# Editing a minibinder against a putative secreted Mycolicibacterium protein

A tryptophan on a surface loop is the landmark of this site, which also includes other aromatic residues and several charged ones. The target is a putative secreted protein from Mycolicibacterium, and the binder was a 90-residue miniprotein. All structures and binding effects here were computed rather than measured, so they may be mistaken.

Target sequence: MIARISAALGSATLAASLAGMSAAPASADDEVAVNGVYTAVSDGQWSATNERFELRPSLISTWTISSHCQNYLDCTGRVESDHGWQADLTYRGGDWWVEHTVPDWLTCPDGTKAPGKQGFRFWADRARPGVLMGWDKTVGPSGACGINRPVVIEMPLTLTPVG

Starting binder: MKISAEEILEILKENGIKNVDVNSSEDILESLDSDSVFTKEEKKLFDKVEKILKKNGVDFDKTKMKVRIDQGGKTYLFRIKDNKLKGMVF

A model of the two together, with the target as the first chain:
């Protein structure tokens, strides 16, 4: 990558050296990209509902994560959960973001249900290499259960590599 | 009284309370369920923490000897473990 290759024969040398341009993109990809299988724990022992501390059961799932970074600002990826959802993973502002809709997330006192937008935001845990930490935040629709504001449930998130 | 979110940790430290350390995420977020039994000394430590936060006008929630503070766009989590205050900031 120190030099450009303009070989007319299209030996994959050009594409390989373009991908191999030596310095920052490879370093950024190595530091930022998240790949592998993780145990995802949403910690209900620290849960808040509408910013009020409220204990809930913890949620445990297994995520398969793949990602790729062209540079510090150009990362994409995907999460597949053993709870049956998958979604695109993006990197923004130093954090990874993924969201999906949870059908029948909120159950009202009268038994009716409403969906939730579940968003995860996470980053590397500086204290534990390979571990990611962040937030599991789910937002219900305003008006659900007769309440003219969203129900918001927020739990700390930990992603621990499997194996 | 107005305290920035960043100052909460310093106030606790200046009053001799456990600060956030490099293993705090493990002590805070590793737990599943913890119906802990606390010693008399640990209960006194928690009472001191609560008194300091209240005296300094910090708005906090507590349950089961745990403290959660949502202030200044940050969340502070504190608990008693092994006769120390363990903490974490998001």
């Amino acid at each position: 990558m120190i030099a450009r290759i303009s070989a007319a024969l299209g030996s994959a040398t050009l594409a390989a050296s373009l991908a191999g341009m030596s310095a920052a993109p490879a370093s950024a990809d190595d530091e930022v990209a998240v790949n592998g299988v993780y145990t995802a724990v949403s910690d209900g022992q620290w849960s808040a509902t509408n910013e009020r501390f409220e204990l809930r059961p913890s949620l445990i799932s297994t995520w398969t994560i793949s990602s790729h970074c062209q540079n510090y600002l150009d990362c994409t990826g995907r999460v597949e959960s053993d709870h049956g959802w998958q979604a695109d993973l993006t990197y923004r502002g130093g954090d990874w973001w993924v969201e999906h809709t949870v059908p029948d997330w909120l159950t009202c006192p009268d038994g009716t249900k409403a969906p939730g937008k579940q968003g995860f935001r996470f980053w590397a845990d500086r204290a534990r290499p390979g571990v990611l930490m962040g937030w599991d935040k789910t937002v219900g629709p305003s008006g659900a259960c007769g309440i003219n504001r969203p129900v918001v449930i927020e739990m700390p998130l930990t992603l621990t590599p499997v194996g | 009284m107005k305290i920035s979110a960043e100052e909460i940790l310093e106030i606790l430290k200046e009053n001799g309370i456990k600060n956030v350390d490099v293993n705090s995420s493990e002590d805070i977020l590793e737990s599943l369920d913890s119906d802990s039994v606390f010693t008399k000394e640990e209960k006194k430590l928690f009472d001191k923490v609560e008194k300091i936060l209240k005296k300094n006008g910090v708005d906090f929630d507590k349950t089961k000897m745990k403290v959660r503070i949502d202030q200044g766009g940050k969340t502070y989590l504190f608990r008693i473990k092994d006769n120390k205050l363990k903490g974490m900031v998001f």

In the starting model, the binder's second strand supplied K66 and R68, which hydrogen-bonded to the target backbone at Q45 and W46, respectively. R68 also formed a salt bridge with target E154. Binder L77 and R79 lay against that tryptophan, W46, while binder F90 rested among target W123, M133, G134, W135 and P156.

## Step 1: L29V

L29V was a predicted loss for binding. The binder's loop leucine had rested against target P156, whereas valine only grazed D43 and T158. The shorter side chain probably could not reach the proline ring.

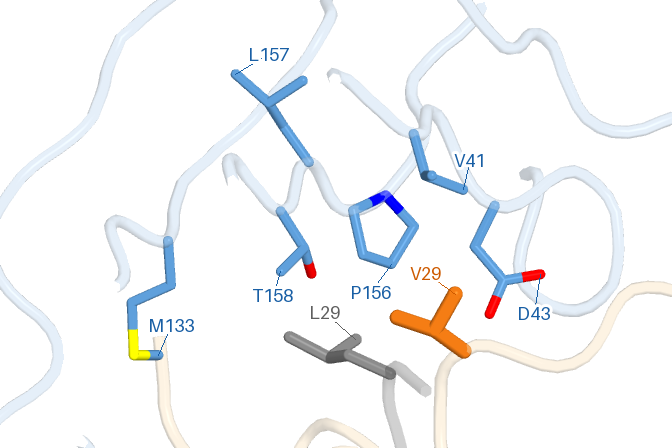
L29V near target D43, P156 and T158, with the old side chain gray, the new one orange and target residues blue. These views use one predicted model apiece and draw its polar contacts as dashes; the text counts only contacts that most of the models share.

## Step 2: N23I+K66V

N23I+K66V hurt predicted binding badly, leaving no reliable model of the complex. Binder N23, on the first strand, had only brushed target A127, but K66 had bonded to the Q45 backbone and lain along W46 and F53. Valine has neither lysine's reach nor its amine, making K66V the likelier cause, though it was not tested alone.

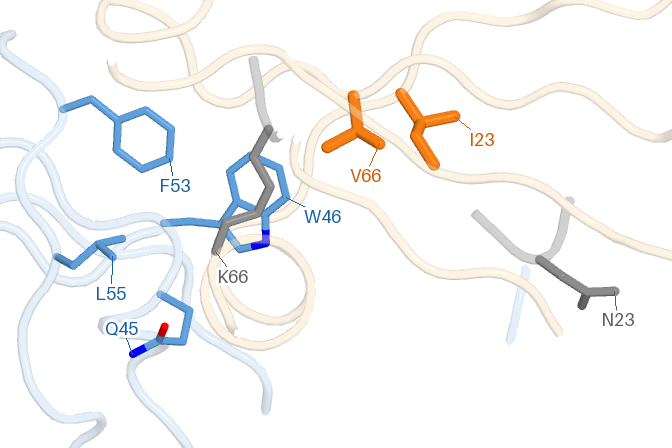
N23I+K66V laid onto the earlier pose, near target Q45, W46, F53 and L55.

## Step 3: V22Y+N23Y+D33E

The V22Y+N23Y+D33E variant was modelled as a weaker binder. Y23 reached target W46, Y22 stayed out of the interface, and E33 gave up the aspartate's faint touch on Q45. Elsewhere, binder K66 lost its bond to Q45 and F90 left W123, which may have outweighed the new aromatic contact.

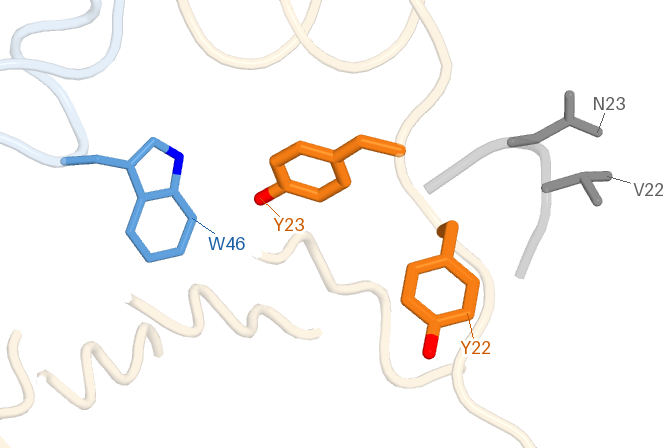
V22Y and N23Y near target W46, with the old binder laid onto the new pose.

## Step 4: L29K+L77Y

Under L29K+L77Y, the predicted interaction was strongly disfavoured, and the binder could not be placed reliably. Leucines that had contacted target P156 and W46 gave way to a charged chain and a larger ring. Either change could have been responsible.

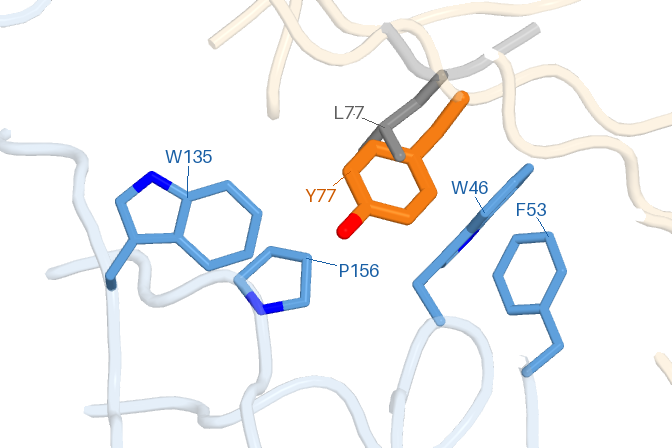
L77Y near target W46, F53, W135 and P156.

## Step 5: K66D+R68L+M88G

Given K66D+R68L+M88G, the binder was expected to bind far worse, with no dependable pose. The edits removed the side chains that bonded to the target's Q45 and W46 backbone and paired with E154, along with the methionine touching M133. Their separate costs could not be told apart.

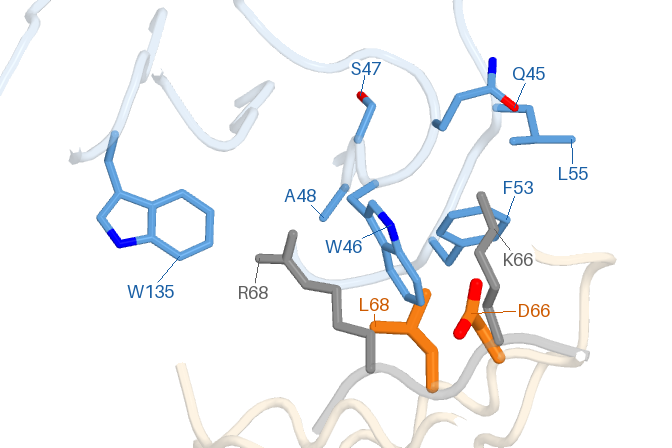
K66D and R68L near target Q45, W46, F53 and W135.

## Step 6: R68K

R68K came out as likely much looser than the running best, again without a credible pose. Lysine kept the charge, so charge alone was evidently insufficient. Arginine's broad, flat guanidinium may have been needed to engage target E154 and the W46 backbone together while its side chain lay against F53 and W135.

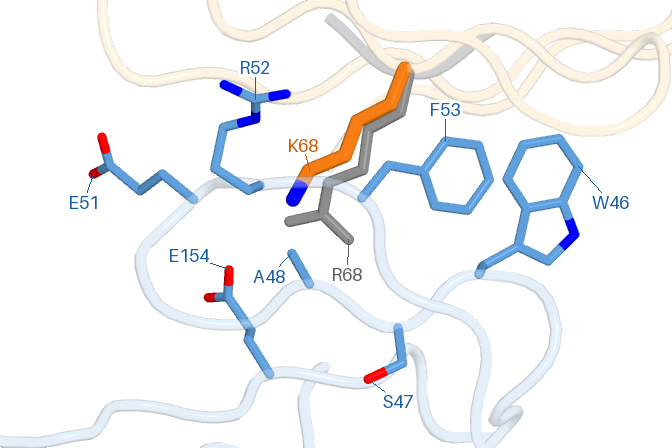
R68K laid onto the earlier pose, near target W46, F53 and E154.

## Step 7: L32R

L32R was a predicted gain and became the running best. The loop leucine had skimmed target Q45, S58 and I60, and arginine made no lasting contact. The benefit looked indirect: binder E30 gained a backbone hydrogen bond with target D43, D59 formed a salt bridge with R52, and D61 settled against R52.

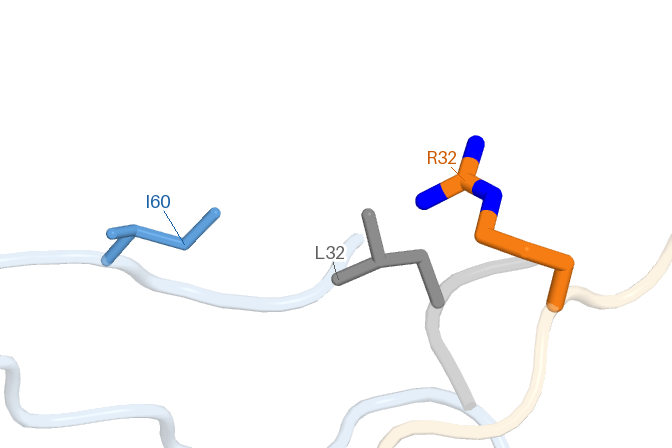
L32R near target I60.

## Step 8: L29K

Evaluated alone, L29K sharply hurt predicted binding. Lysine traded the contact with target P156 for a graze of V41. Binder I28 moved off W46 toward D43, P156 and T158, losing its backbone hydrogen bond, and E30 lost its bond to D43. In this pose, the leucine apparently held the loop in place.

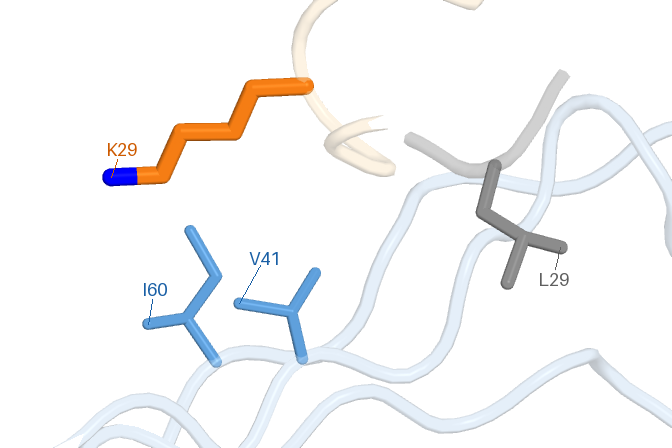
L29K near target V41 and I60, with the old binder laid onto the new pose.

## Step 9: K66P

The K66P variant was predicted to bind far worse and yielded no trustworthy complex. Proline could not replace lysine's bond to target Q45 or its reach along W46 and F53. It also lacks a backbone NH, so it may have disrupted the binder's strand.

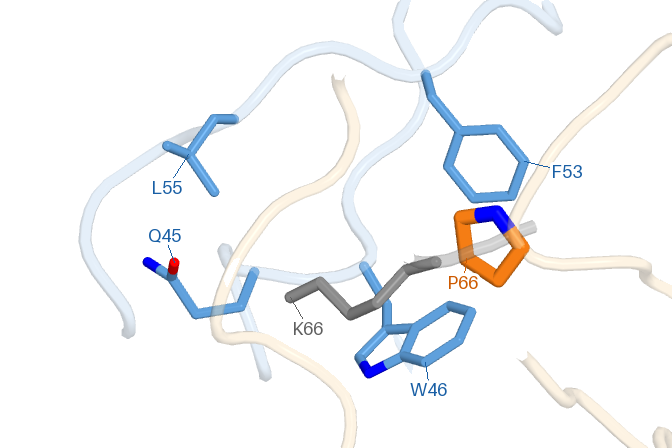
K66P near target Q45, W46, F53 and L55.

## Step 10: E26D+N83G

Under E26D+N83G, the modelled interaction was favoured, and both edits were carried forward. Neither new loop residue held a target contact, although E26 had touched R128. The pose shifted: binder D21 came against target R52 and F53 and bonded to the F53 backbone, while S25 let go of D125 and I28 left W46. The contacts did not reveal which edit drove this.

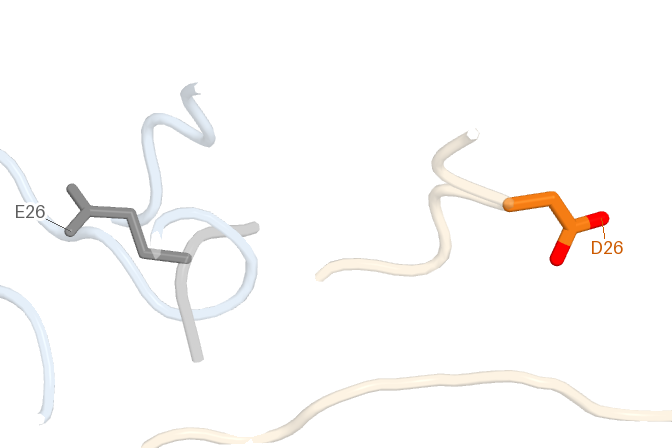
E26D with the old binder laid onto the new pose, and no target residue close enough to draw.

## Step 11: N23H+E42V+K66F

With N23H+E42V+K66F, the binder was expected to bind much worse, and its placement became uncertain. N23 had by now been touching target F53, and E42, on the second helix, had paired with R126. Valine could not keep that salt bridge, nor could phenylalanine donate K66's hydrogen bond. Any of the edits might have contributed.

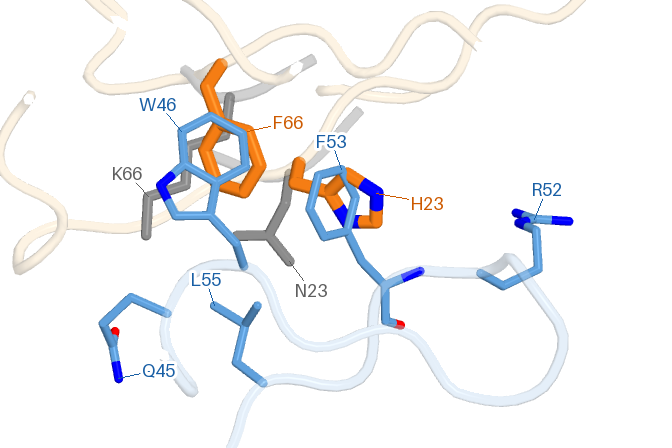
N23H and K66F laid onto the earlier pose, near target Q45, W46, R52 and F53.

## Step 12: D35K+E42S+R79M

D35K+E42S+R79M looked likely to bind on par with the running best and was not kept. K35 stayed clear of the target, S42 lost the R126 salt bridge, and M79 touched W46 as arginine had, suggesting that this contact needed no charge. Binder N19, R68 and D70 gained contacts with target E51, perhaps offsetting the lost bridge and F90's retreat from G134 and P156.

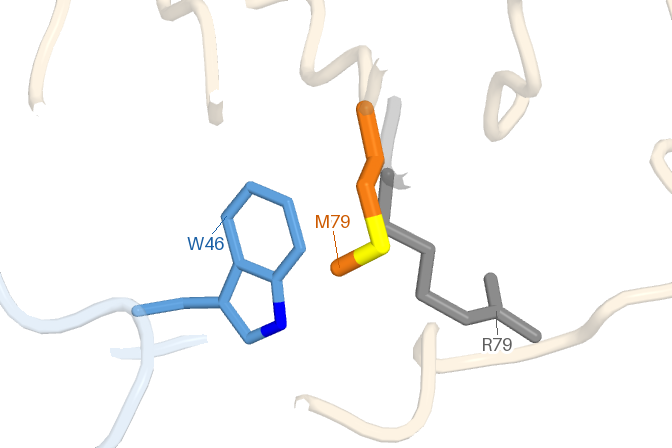
R79M beside target W46.

## Step 13: L29K+S34P+M65L

L29K+S34P+M65L was a predicted gain, and all three edits joined the running best. K29 only brushed target Q45, where leucine had rested, P34 grazed W46, and L65 made no steady contact. Nearby, binder S31 gained hydrogen bonds to D43 and W46, and R32 paired with D125. Proline may have stiffened the loop, though no edit was isolated. Unlike in step 8, L29 had already left P156, which may have made lysine tolerable.

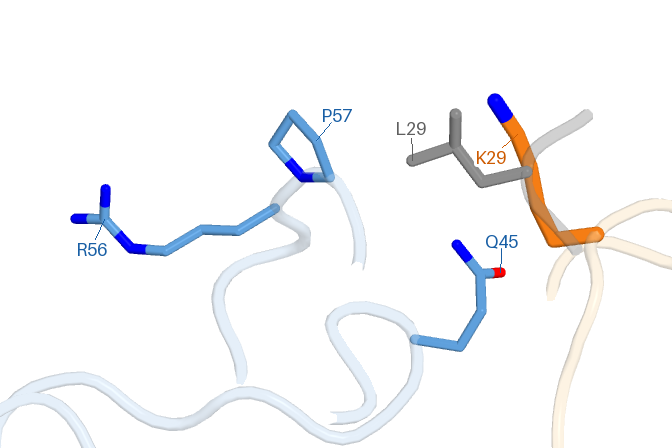
L29K near target Q45, R56 and P57.

## Step 14: L77Y

L77Y neither helped nor hurt predicted binding, so leucine stayed. Tyrosine kept target W46 and also reached W135 and P156, but binder F90 lost W123, among other rearrangements. The site apparently had room for a ring without rewarding it.

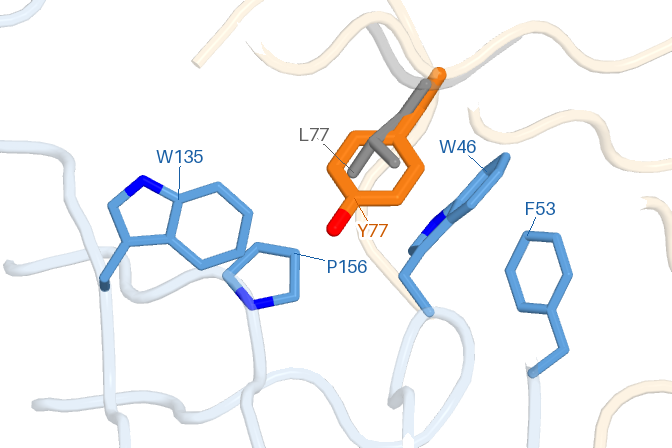
L77Y among target W46, F53, W135 and P156.

## Step 15: D21E

The D21E variant was modelled as binding worse. Glutamate still touched target F53 but lost aspartate's backbone hydrogen bond and its contact with R52. Binder S31 and K66 also lost their bonds to W46 and Q45, respectively. The extra methylene probably put the carboxylate out of position.

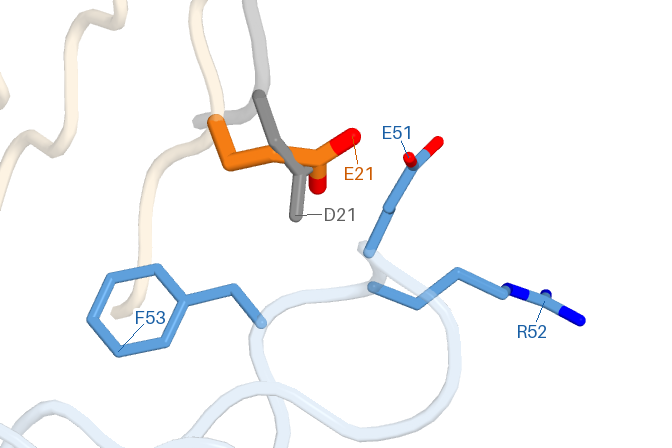
D21E near target E51, R52 and F53.

## Step 16: D21E+T39F+K66R

Under D21E+T39F+K66R, the predicted interaction was disfavoured. Loop residue F39 leaned on target R126, which threonine had only grazed, but E21 again kept just F53, and R66 touched W46 without lysine's Q45 bond or F53 contact. The binder's S31 hydrogen bonds and R32 salt bridge also disappeared. Since D21E was unfavourable alone, the other edits' effects remained unclear.

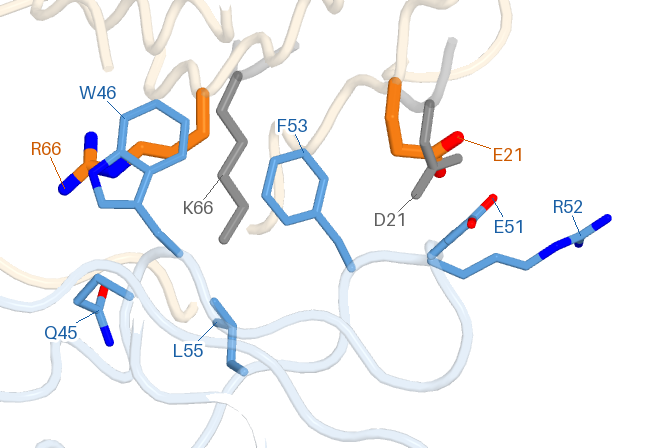
D21E and K66R near target Q45, W46, R52 and F53.

## What the predictions favor

The best design came from step 13 and carried E26D, L29K, L32R, S34P, M65L and N83G. It was predicted to bind far better than the start, with a confidently modelled interface.

Final binder: MKISAEEILEILKENGIKNVDVNSSDDIKESRDPDSVFTKEEKKLFDKVEKILKKNGVDFDKTKLKVRIDQGGKTYLFRIKDGKLKGMVF

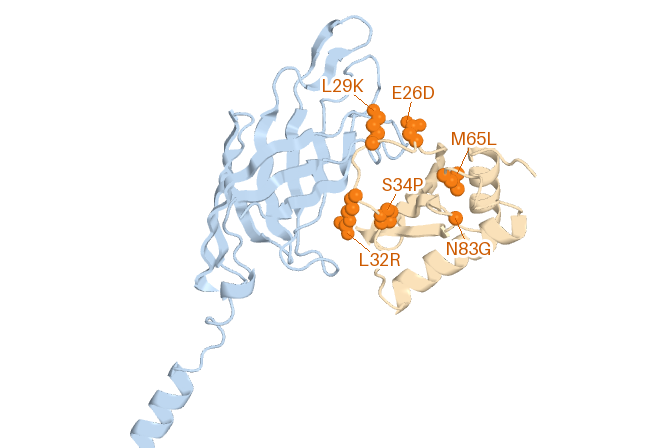
The final complex, with the target pale blue, the binder pale orange and side chains that differ from the start as orange spheres.

The predictions favored a binder that surrounds target W46 and F53 while hydrogen-bonding to the neighbouring backbone. That meant lysine at binder position 66 for Q45, arginine at 68 for E154, and a short aspartate at 21 for F53. Leucine or tyrosine at 77 and a long side chain at 79 covered W46. F90 occupied the nonpolar patch around W135, although it was never varied.

Around this core, the models favored polar loop contacts from binder S31 to target D43 and W46, and from R32 to D125. Position 29 preferred leucine while it faced P156, but accepted lysine in a later context. The edits to avoid were replacements of K66, which appeared only in weaker predicted binders, and the seemingly conservative R68K and D21E, which kept the charge but changed the geometry.